How does a small protein hold on to a surface that is part helix and part loop, with charged and greasy side chains side by side? That was the problem posed by this site on a bacterial MarR family protein, and the binder facing it was a nanobody. All structures and outcomes here were computed rather than measured, with each replacement judged by how a model rated the predicted interface.

The target sequence was: MPSNERHWTFLTNHGHALVCISRDPDVRIRDIAELVGITERAAQSIVADLVEAGYVNRQRIGRRNRYEVNHDRPLRHELEADSRVGELLKVLQV

The starting nanobody was: EVQLLESGGGEVQPGGSLRLSCAASGFTSLPSLMSWYRQAPGKQREWVSTITKSGRGQYAESVKGRFTISRDNAKNTLYLQMSSLRAEDTAVYYCAATNYEGGGGYYTNYWGQGTLVTVKP

Residues were numbered sequentially along each chain, without an antibody scheme. At the start, the binder's CDR2 loop lay against a helix carrying the target's Asp31, Glu34 and Leu35, joined by Leu33 from CDR1. The glycine-rich CDR3 ran beside the target's N-terminal loop, where binder Gly105 and Tyr107 paired their backbones with target Thr9 and His7.

## Ser54 to Gln

We begin in CDR2, where changing Ser54 to Gln reduced predicted binding. The serine had rested against target Arg30 and hydrogen-bonded to target Glu34 through both backbone and side chain. The model could not place the mutant reliably. Glutamine can donate hydrogen bonds too, but it may have been too long for so close a partner.

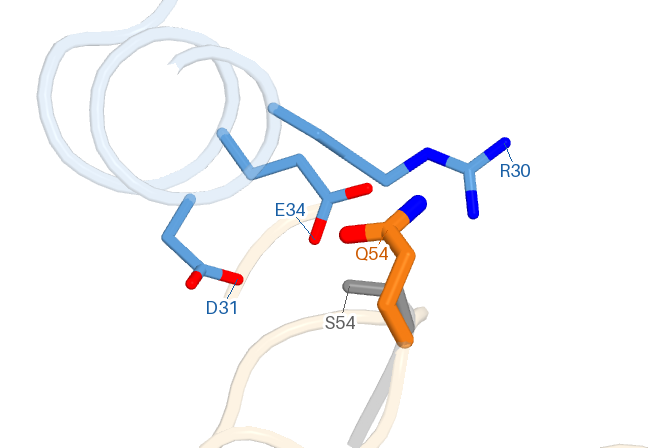
Ser54 to Gln, overlaid on the earlier pose near target Arg30, Asp31 and Glu34, with the old side chain gray, the new one orange and target residues blue. These views use one predicted model apiece and draw its polar contacts as dashes; the text follows the consensus of the predictions, so the two can differ.

## Gly103 to His

Changing Gly103 to His, in CDR3, made the nanobody less likely to bind, by the model. The glycine backbone had hydrogen-bonded to target Asn13, and with histidine no dependable complex emerged. Glycine allows close approaches and unusual backbone angles, either of which a bulky ring might have prevented.

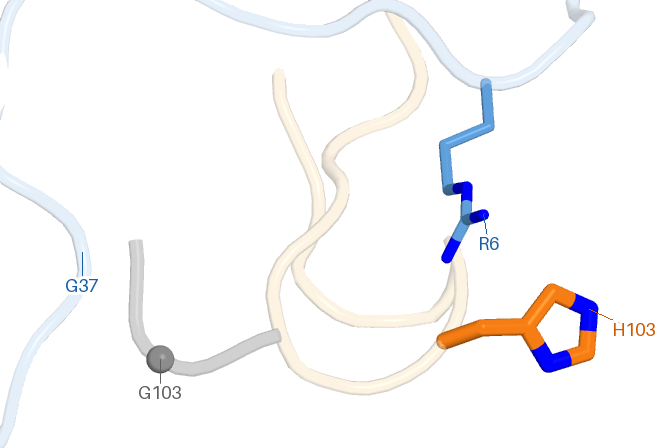
Gly103 to His, overlaid on the earlier pose near target Arg6 and Gly37.

## Arg56 to Lys, Gly103 to Gln

The next mutant combined Arg56 to Lys with Gly103 to Gln, and predicted binding fell. Arg56, in CDR2, had formed salt bridges with target Asp24 and Asp31, while Gly103 had bonded to target Asn13. The new arrangement was too uncertain to read. Losing the glycine was again a plausible cause, but the lysine could have contributed despite keeping the charge. The starting design stayed in place.

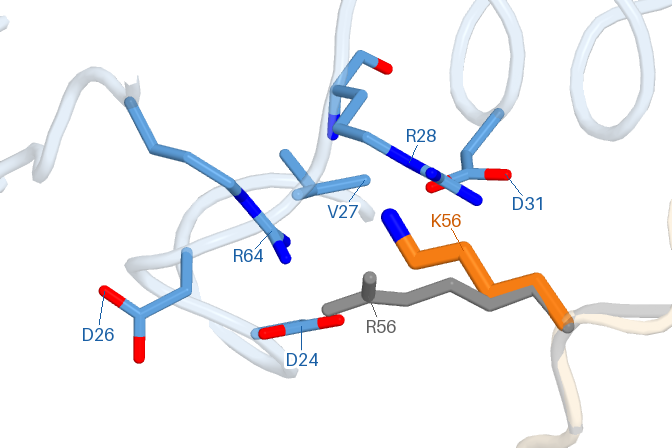
Arg56 to Lys, overlaid on the earlier pose near target Asp24, Arg28, Asp31 and Arg64.

## Asn109 to Arg

With Asn109 to Arg, in CDR3, predicted binding improved greatly. Yet the asparagine had only brushed target Ser3 and Asn4, and the arginine only brushed Ser3 and His7. Elsewhere, binder Gln58 gained a hydrogen bond to target Arg23, perhaps reflecting a shift in how the nanobody sat. The local contacts did not explain so large a gain. This mutant became the best design so far.

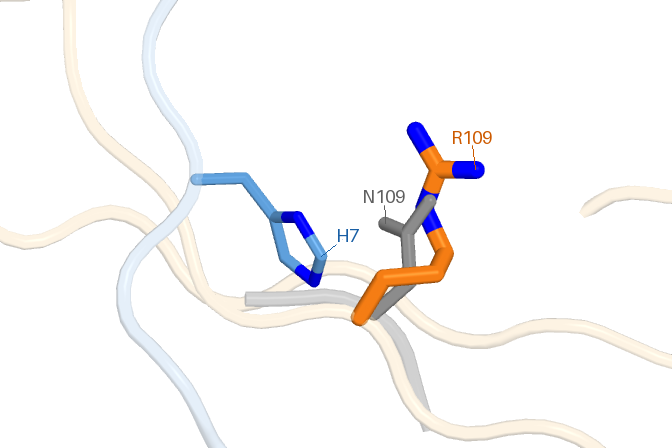
Asn109 to Arg beside target His7.

## Gln58 to Asn

On that new background, Gln58 to Asn reduced predicted binding and was dropped. This CDR2 glutamine had bonded to target Arg23 while lying against target Leu35. Asparagine lost the bond and scarcely reached the leucine. It offered the same amide on a chain one carbon shorter, so reach was probably what mattered.

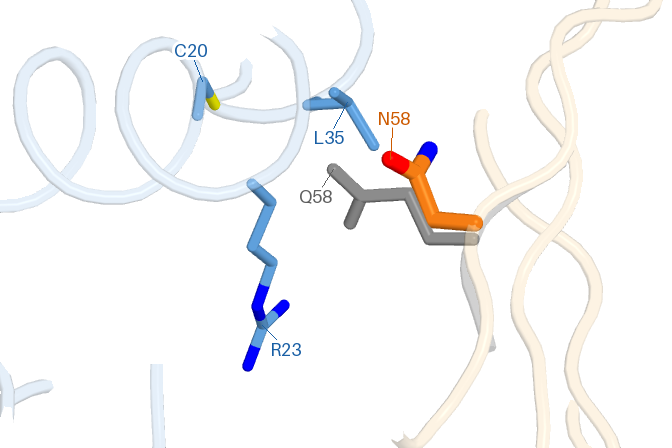
Gln58 to Asn near target Cys20, Arg23 and Leu35.

## Thr52 to Arg

Thr52 to Arg left the nanobody far less likely to bind, by the model, and was discarded. The CDR2 threonine had nestled against target Glu34 and Leu35, hydrogen-bonding to the glutamate. You might expect an arginine to welcome that acidic neighbour, but the model settled on no trustworthy complex. Most likely the space suited a compact side chain, and opposite charge could not make up for bulk.

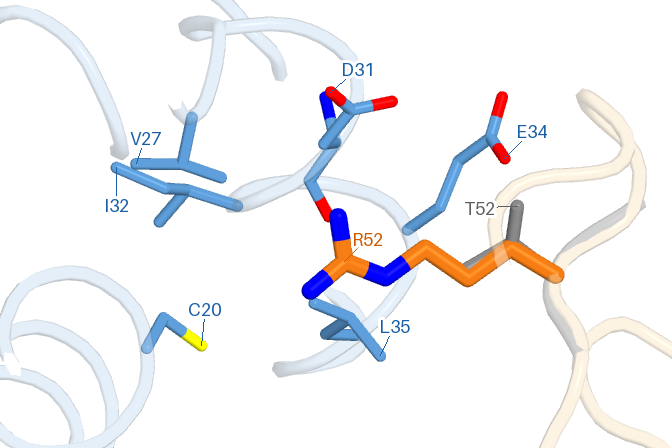
Thr52 to Arg, overlaid on the earlier pose near target Asp31, Glu34 and Leu35.

## Thr108 to Ser

Back in CDR3, Thr108 to Ser left predicted binding essentially unchanged. Threonine had leaned on target Asn4, whereas serine, lacking the methyl group, merely grazed target His7. The contact with Asn4 apparently contributed little, though with nothing gained the threonine stayed.

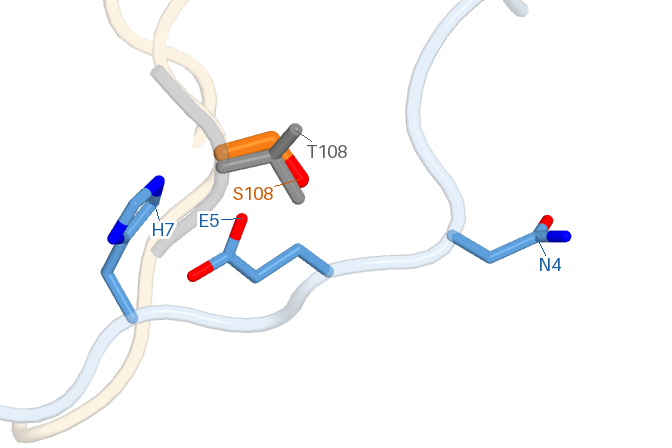
Thr108 to Ser near target Asn4, Glu5 and His7.

## Tyr100 to Glu, Glu101 to Asp

Together, Tyr100 to Glu and Glu101 to Asp sharply reduced predicted binding. The CDR3 tyrosine had covered target Val36 and Gly37 and hydrogen-bonded to the backbone of Leu35. Glutamate touched Gly37 and bonded to its backbone, but gave up the valine and leucine. Next door, Asp101 kept the salt bridge to target Arg6 while losing the packing against it.

Putting a charge beside the nonpolar end of a helix may have been costly, since a carboxylate gives up its water reluctantly. This mutant alone could not divide the blame, and neither replacement was kept.

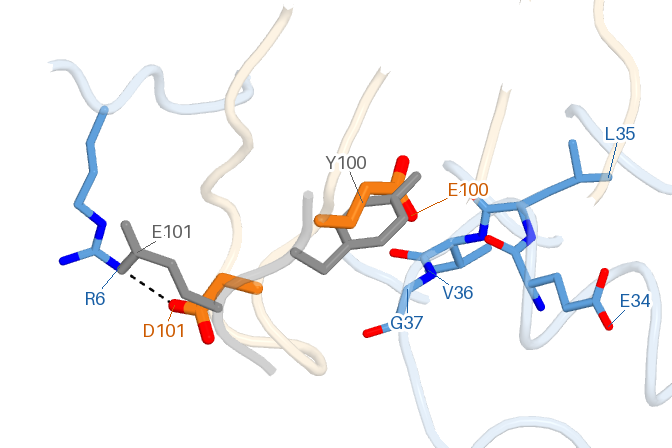
Tyr100 to Glu and Glu101 to Asp near target Arg6, Leu35, Val36 and Gly37.

## Thr108 to Gln

Thr108 to Gln made no appreciable difference to predicted binding and was set aside. In place of threonine's contact with target Asn4, glutamine skimmed Asn4, Glu5 and His7, and binder Glu101 stopped packing against target Arg6. Position 108 thus seemed to tolerate a longer polar side chain as readily as a smaller one.

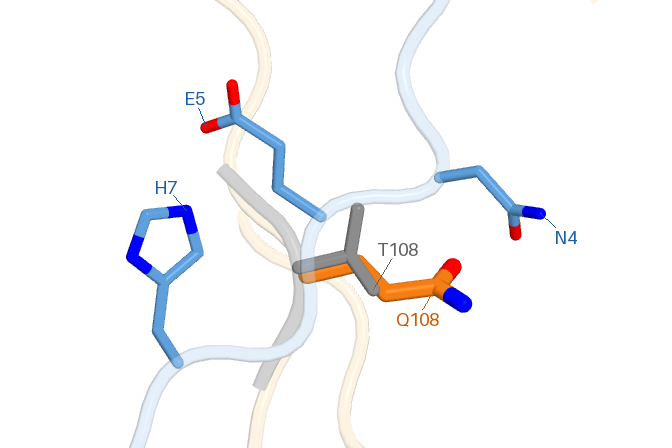
Thr108 to Gln near target Asn4, Glu5 and His7.

## Arg56 to Tyr

Changing Arg56 to Tyr improved predicted binding. Consider the arginine's surroundings: it had salt bridges to target Asp24 and Asp31, but also sat close to the positive charges of target Arg28 and Arg64. Tyrosine hydrogen-bonded to Asp24 and laid its ring against target Val27, Asp31 and Leu35.

A reasonable reading is that broader packing and relief from repulsion outweighed the lost salt bridges. Tyr56 joined Arg109 in the best design so far.

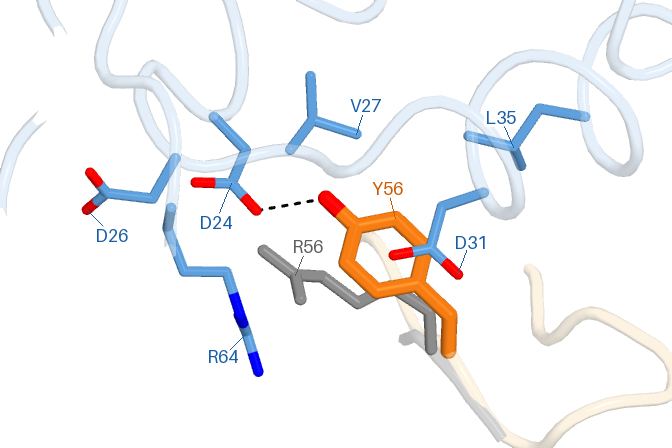
Arg56 to Tyr among target Asp24, Val27, Asp31, Leu35 and Arg64.

## Gly102 to Pro

After Gly102 to Pro, the nanobody was about as likely to bind as before, by the model. Glycine had made glancing contact with target Gly37, and proline found no consistent partner. CDR3 apparently accepted a more rigid residue here, but the mutant was not carried forward.

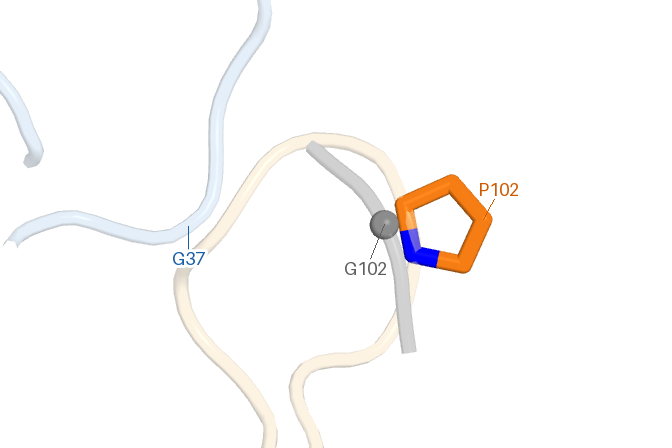
Gly102 to Pro near target Gly37.

## Ser54 to Thr, Tyr110 to Phe

Pairing Ser54 to Thr with Tyr110 to Phe left predicted binding about the same, so neither was adopted. Threonine kept the side-chain hydrogen bond to target Glu34 and traded the backbone bond for packing against that residue. Phenylalanine rested on target Asn4 as tyrosine had. Unless opposing effects cancelled, either small alcohol served at position 54, and the hydroxyl at 110 was dispensable.

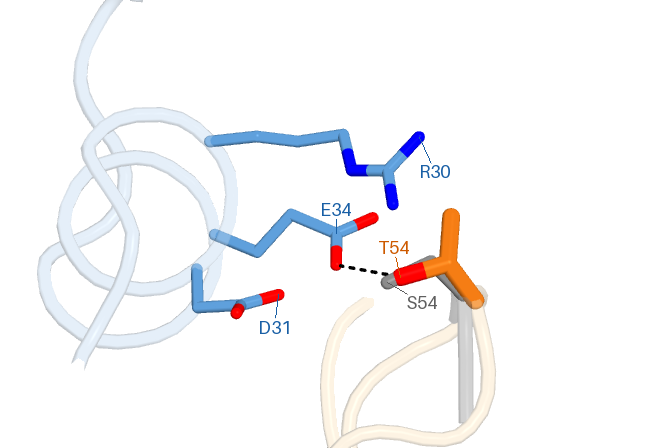
Ser54 to Thr near target Arg30, Asp31 and Glu34.

## Glu101 to Asp

Tested alone, Glu101 to Asp left predicted binding effectively unchanged, and glutamate was retained. The shorter acid again held the salt bridge to target Arg6 without glutamate's packing. That pointed to Tyr100 to Glu as the likelier cause of the earlier steep loss, although the background had since acquired Tyr56.

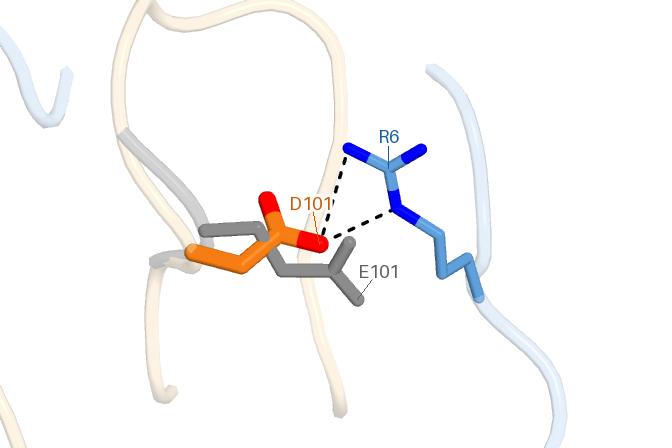
Glu101 to Asp beside target Arg6.

## Tyr100 to Ile, Arg109 to Gln

When Tyr100 to Ile came with Arg109 to Gln, predicted binding held level. Isoleucine still covered target Val36 and Gly37 but lost tyrosine's hydrogen bond and packing with Leu35. Gln109, like the arginine, only skirted the target's N-terminal loop. Binder Glu101 also lost its packing against target Arg6, and binder Gly104 its backbone bond to Gly37. The replacements could have been individually neutral or could have offset each other, and the best design so far stood.

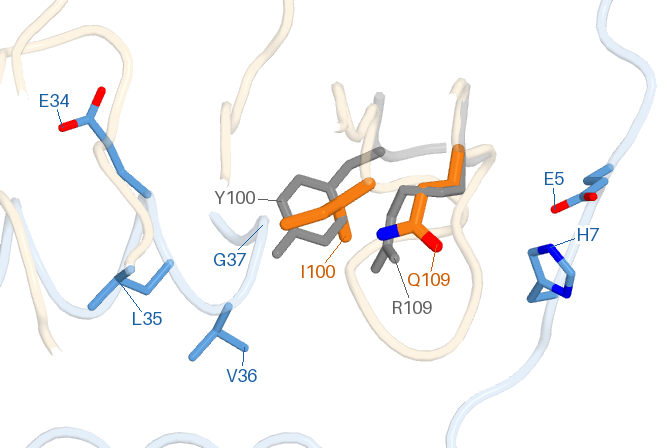
Tyr100 to Ile and Arg109 to Gln near target Glu5, His7, Leu35, Val36 and Gly37.

## Thr108 to Val

With Thr108 to Val, predicted binding was much as before, and threonine remained. Valine has a similar shape but no hydroxyl, and it exchanged the contact with target Asn4 for faint touches from Ser3 through His7. Smaller, longer and nonpolar side chains had now all fared alike, suggesting that the target asked little of this position.

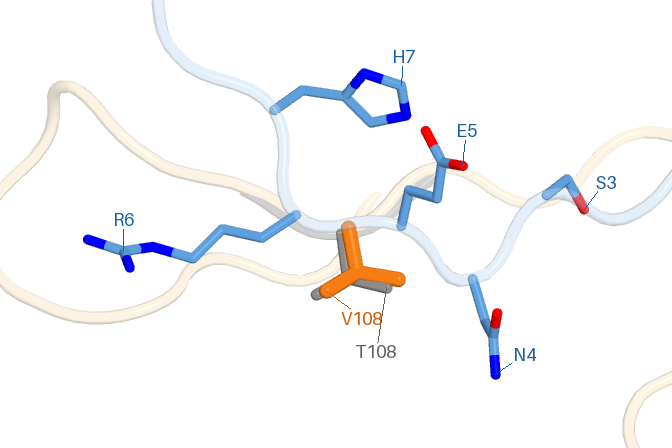
Thr108 to Val alongside target Ser3 through His7.

## Tyr100 to Ile, Gly102 to Pro

Combining Tyr100 to Ile with Gly102 to Pro made the nanobody more likely to bind, by the model. Isoleucine again gave up target Leu35 while staying against Val36 and Gly37, and proline, like glycine, only grazed Gly37. The new feature was a hydrogen bond between the backbones of binder Gly103 and target Gly37.

Recall that proline alone had made no difference, and isoleucine had never been tested alone. Perhaps together they shaped the loop so that its backbone met the target more closely. The credit belonged to the pair, and both entered the best design so far.

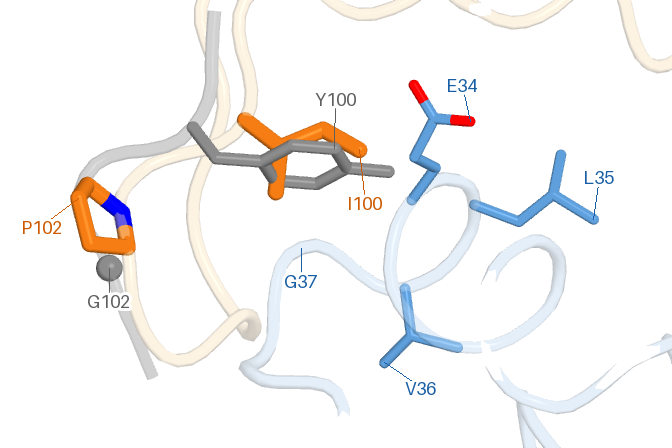
Tyr100 to Ile and Gly102 to Pro near target Glu34 through Gly37.

## Ser29 to Phe

Over in CDR1, Ser29 to Phe had no clear effect on predicted binding and was not kept. Neither residue made lasting contact with the target, so the added ring presumably had nothing there to bury itself against.

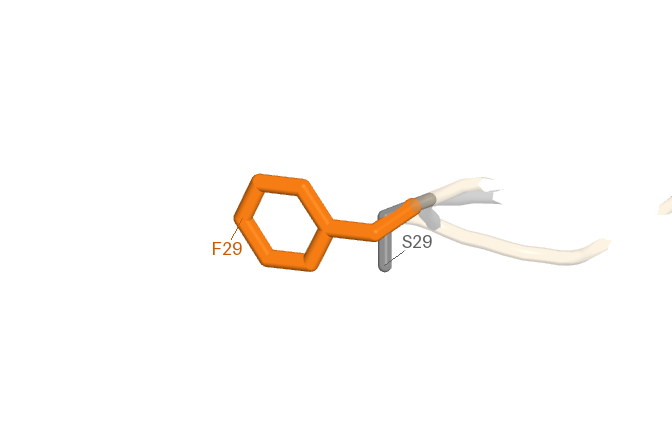
Ser29 to Phe, with no target residue close enough to be drawn.

## Leu33 to Asn, Gly104 to Ala

The mutant carrying Leu33 to Asn and Gly104 to Ala showed greatly reduced predicted binding and was rejected. Binder Leu33 had made a hydrophobic contact with target Leu35, which asparagine exchanged for a hydrogen bond to that residue's backbone. Ala104 lost glycine's backbone bond to target Gly37, and neighbouring Gly103 let go of both Asn13 and Gly37 on the target. Lost packing, a distorted CDR3 or both could have been responsible.

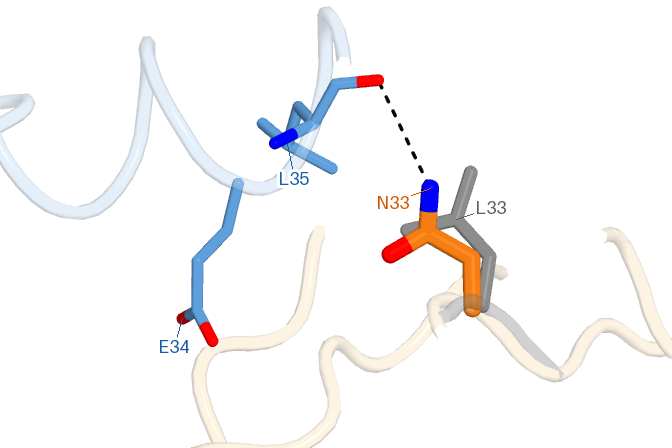
Leu33 to Asn near target Glu34 and Leu35.

## What the target wanted

The best design overall carried Arg56 to Tyr, Tyr100 to Ile, Gly102 to Pro and Asn109 to Arg. Its interface was modelled with confidence, and its predicted binding was far better than at the start.

Its sequence was: EVQLLESGGGEVQPGGSLRLSCAASGFTSLPSLMSWYRQAPGKQREWVSTITKSGYGQYAESVKGRFTISRDNAKNTLYLQMSSLRAEDTAVYYCAATNIEPGGGYYTRYWGQGTLVTVKP

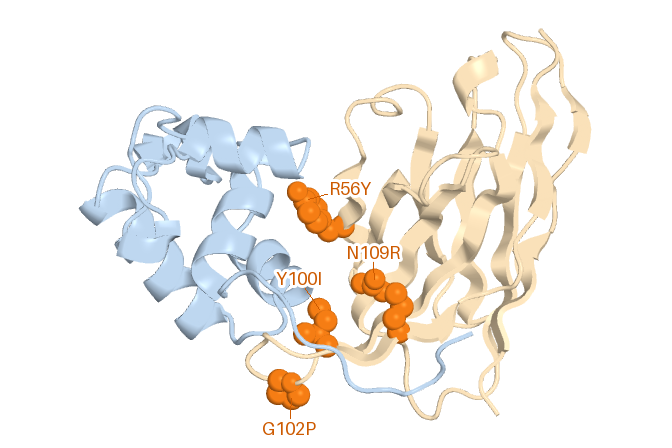
The whole final complex, with the target pale blue, the binder pale orange and side chains that differ from the start as orange spheres.

Along the target's helices, the predictions favored surrounding Leu35 with the binder's hydrophobic Leu33, compact Thr52, neutral aromatic Tyr56 and a Gln58 long enough to reach target Arg23. Small hydroxyl side chains at binder positions 52 and 54 suited target Glu34.

In CDR3, they favored Ile100 with Pro102 near target Val36 and Gly37, and glycines at 103 and 104 to present backbone to target Asn13 and Gly37. Either acid served at 101, opposite target Arg6. Binder Gly105 through Tyr107 lined the N-terminal loop but were never varied. Arg109 was favored for reasons the contacts left unclear, while positions 29 and 108 were permissive.

The predictions argued against long side chains at binder positions 52 and 54, bulk at 103 and a shorter reach at 58. Less certainly, because the evidence came from paired replacements, they also argued against negative charge at 100, a polar residue at 33 and giving up the glycine at 104.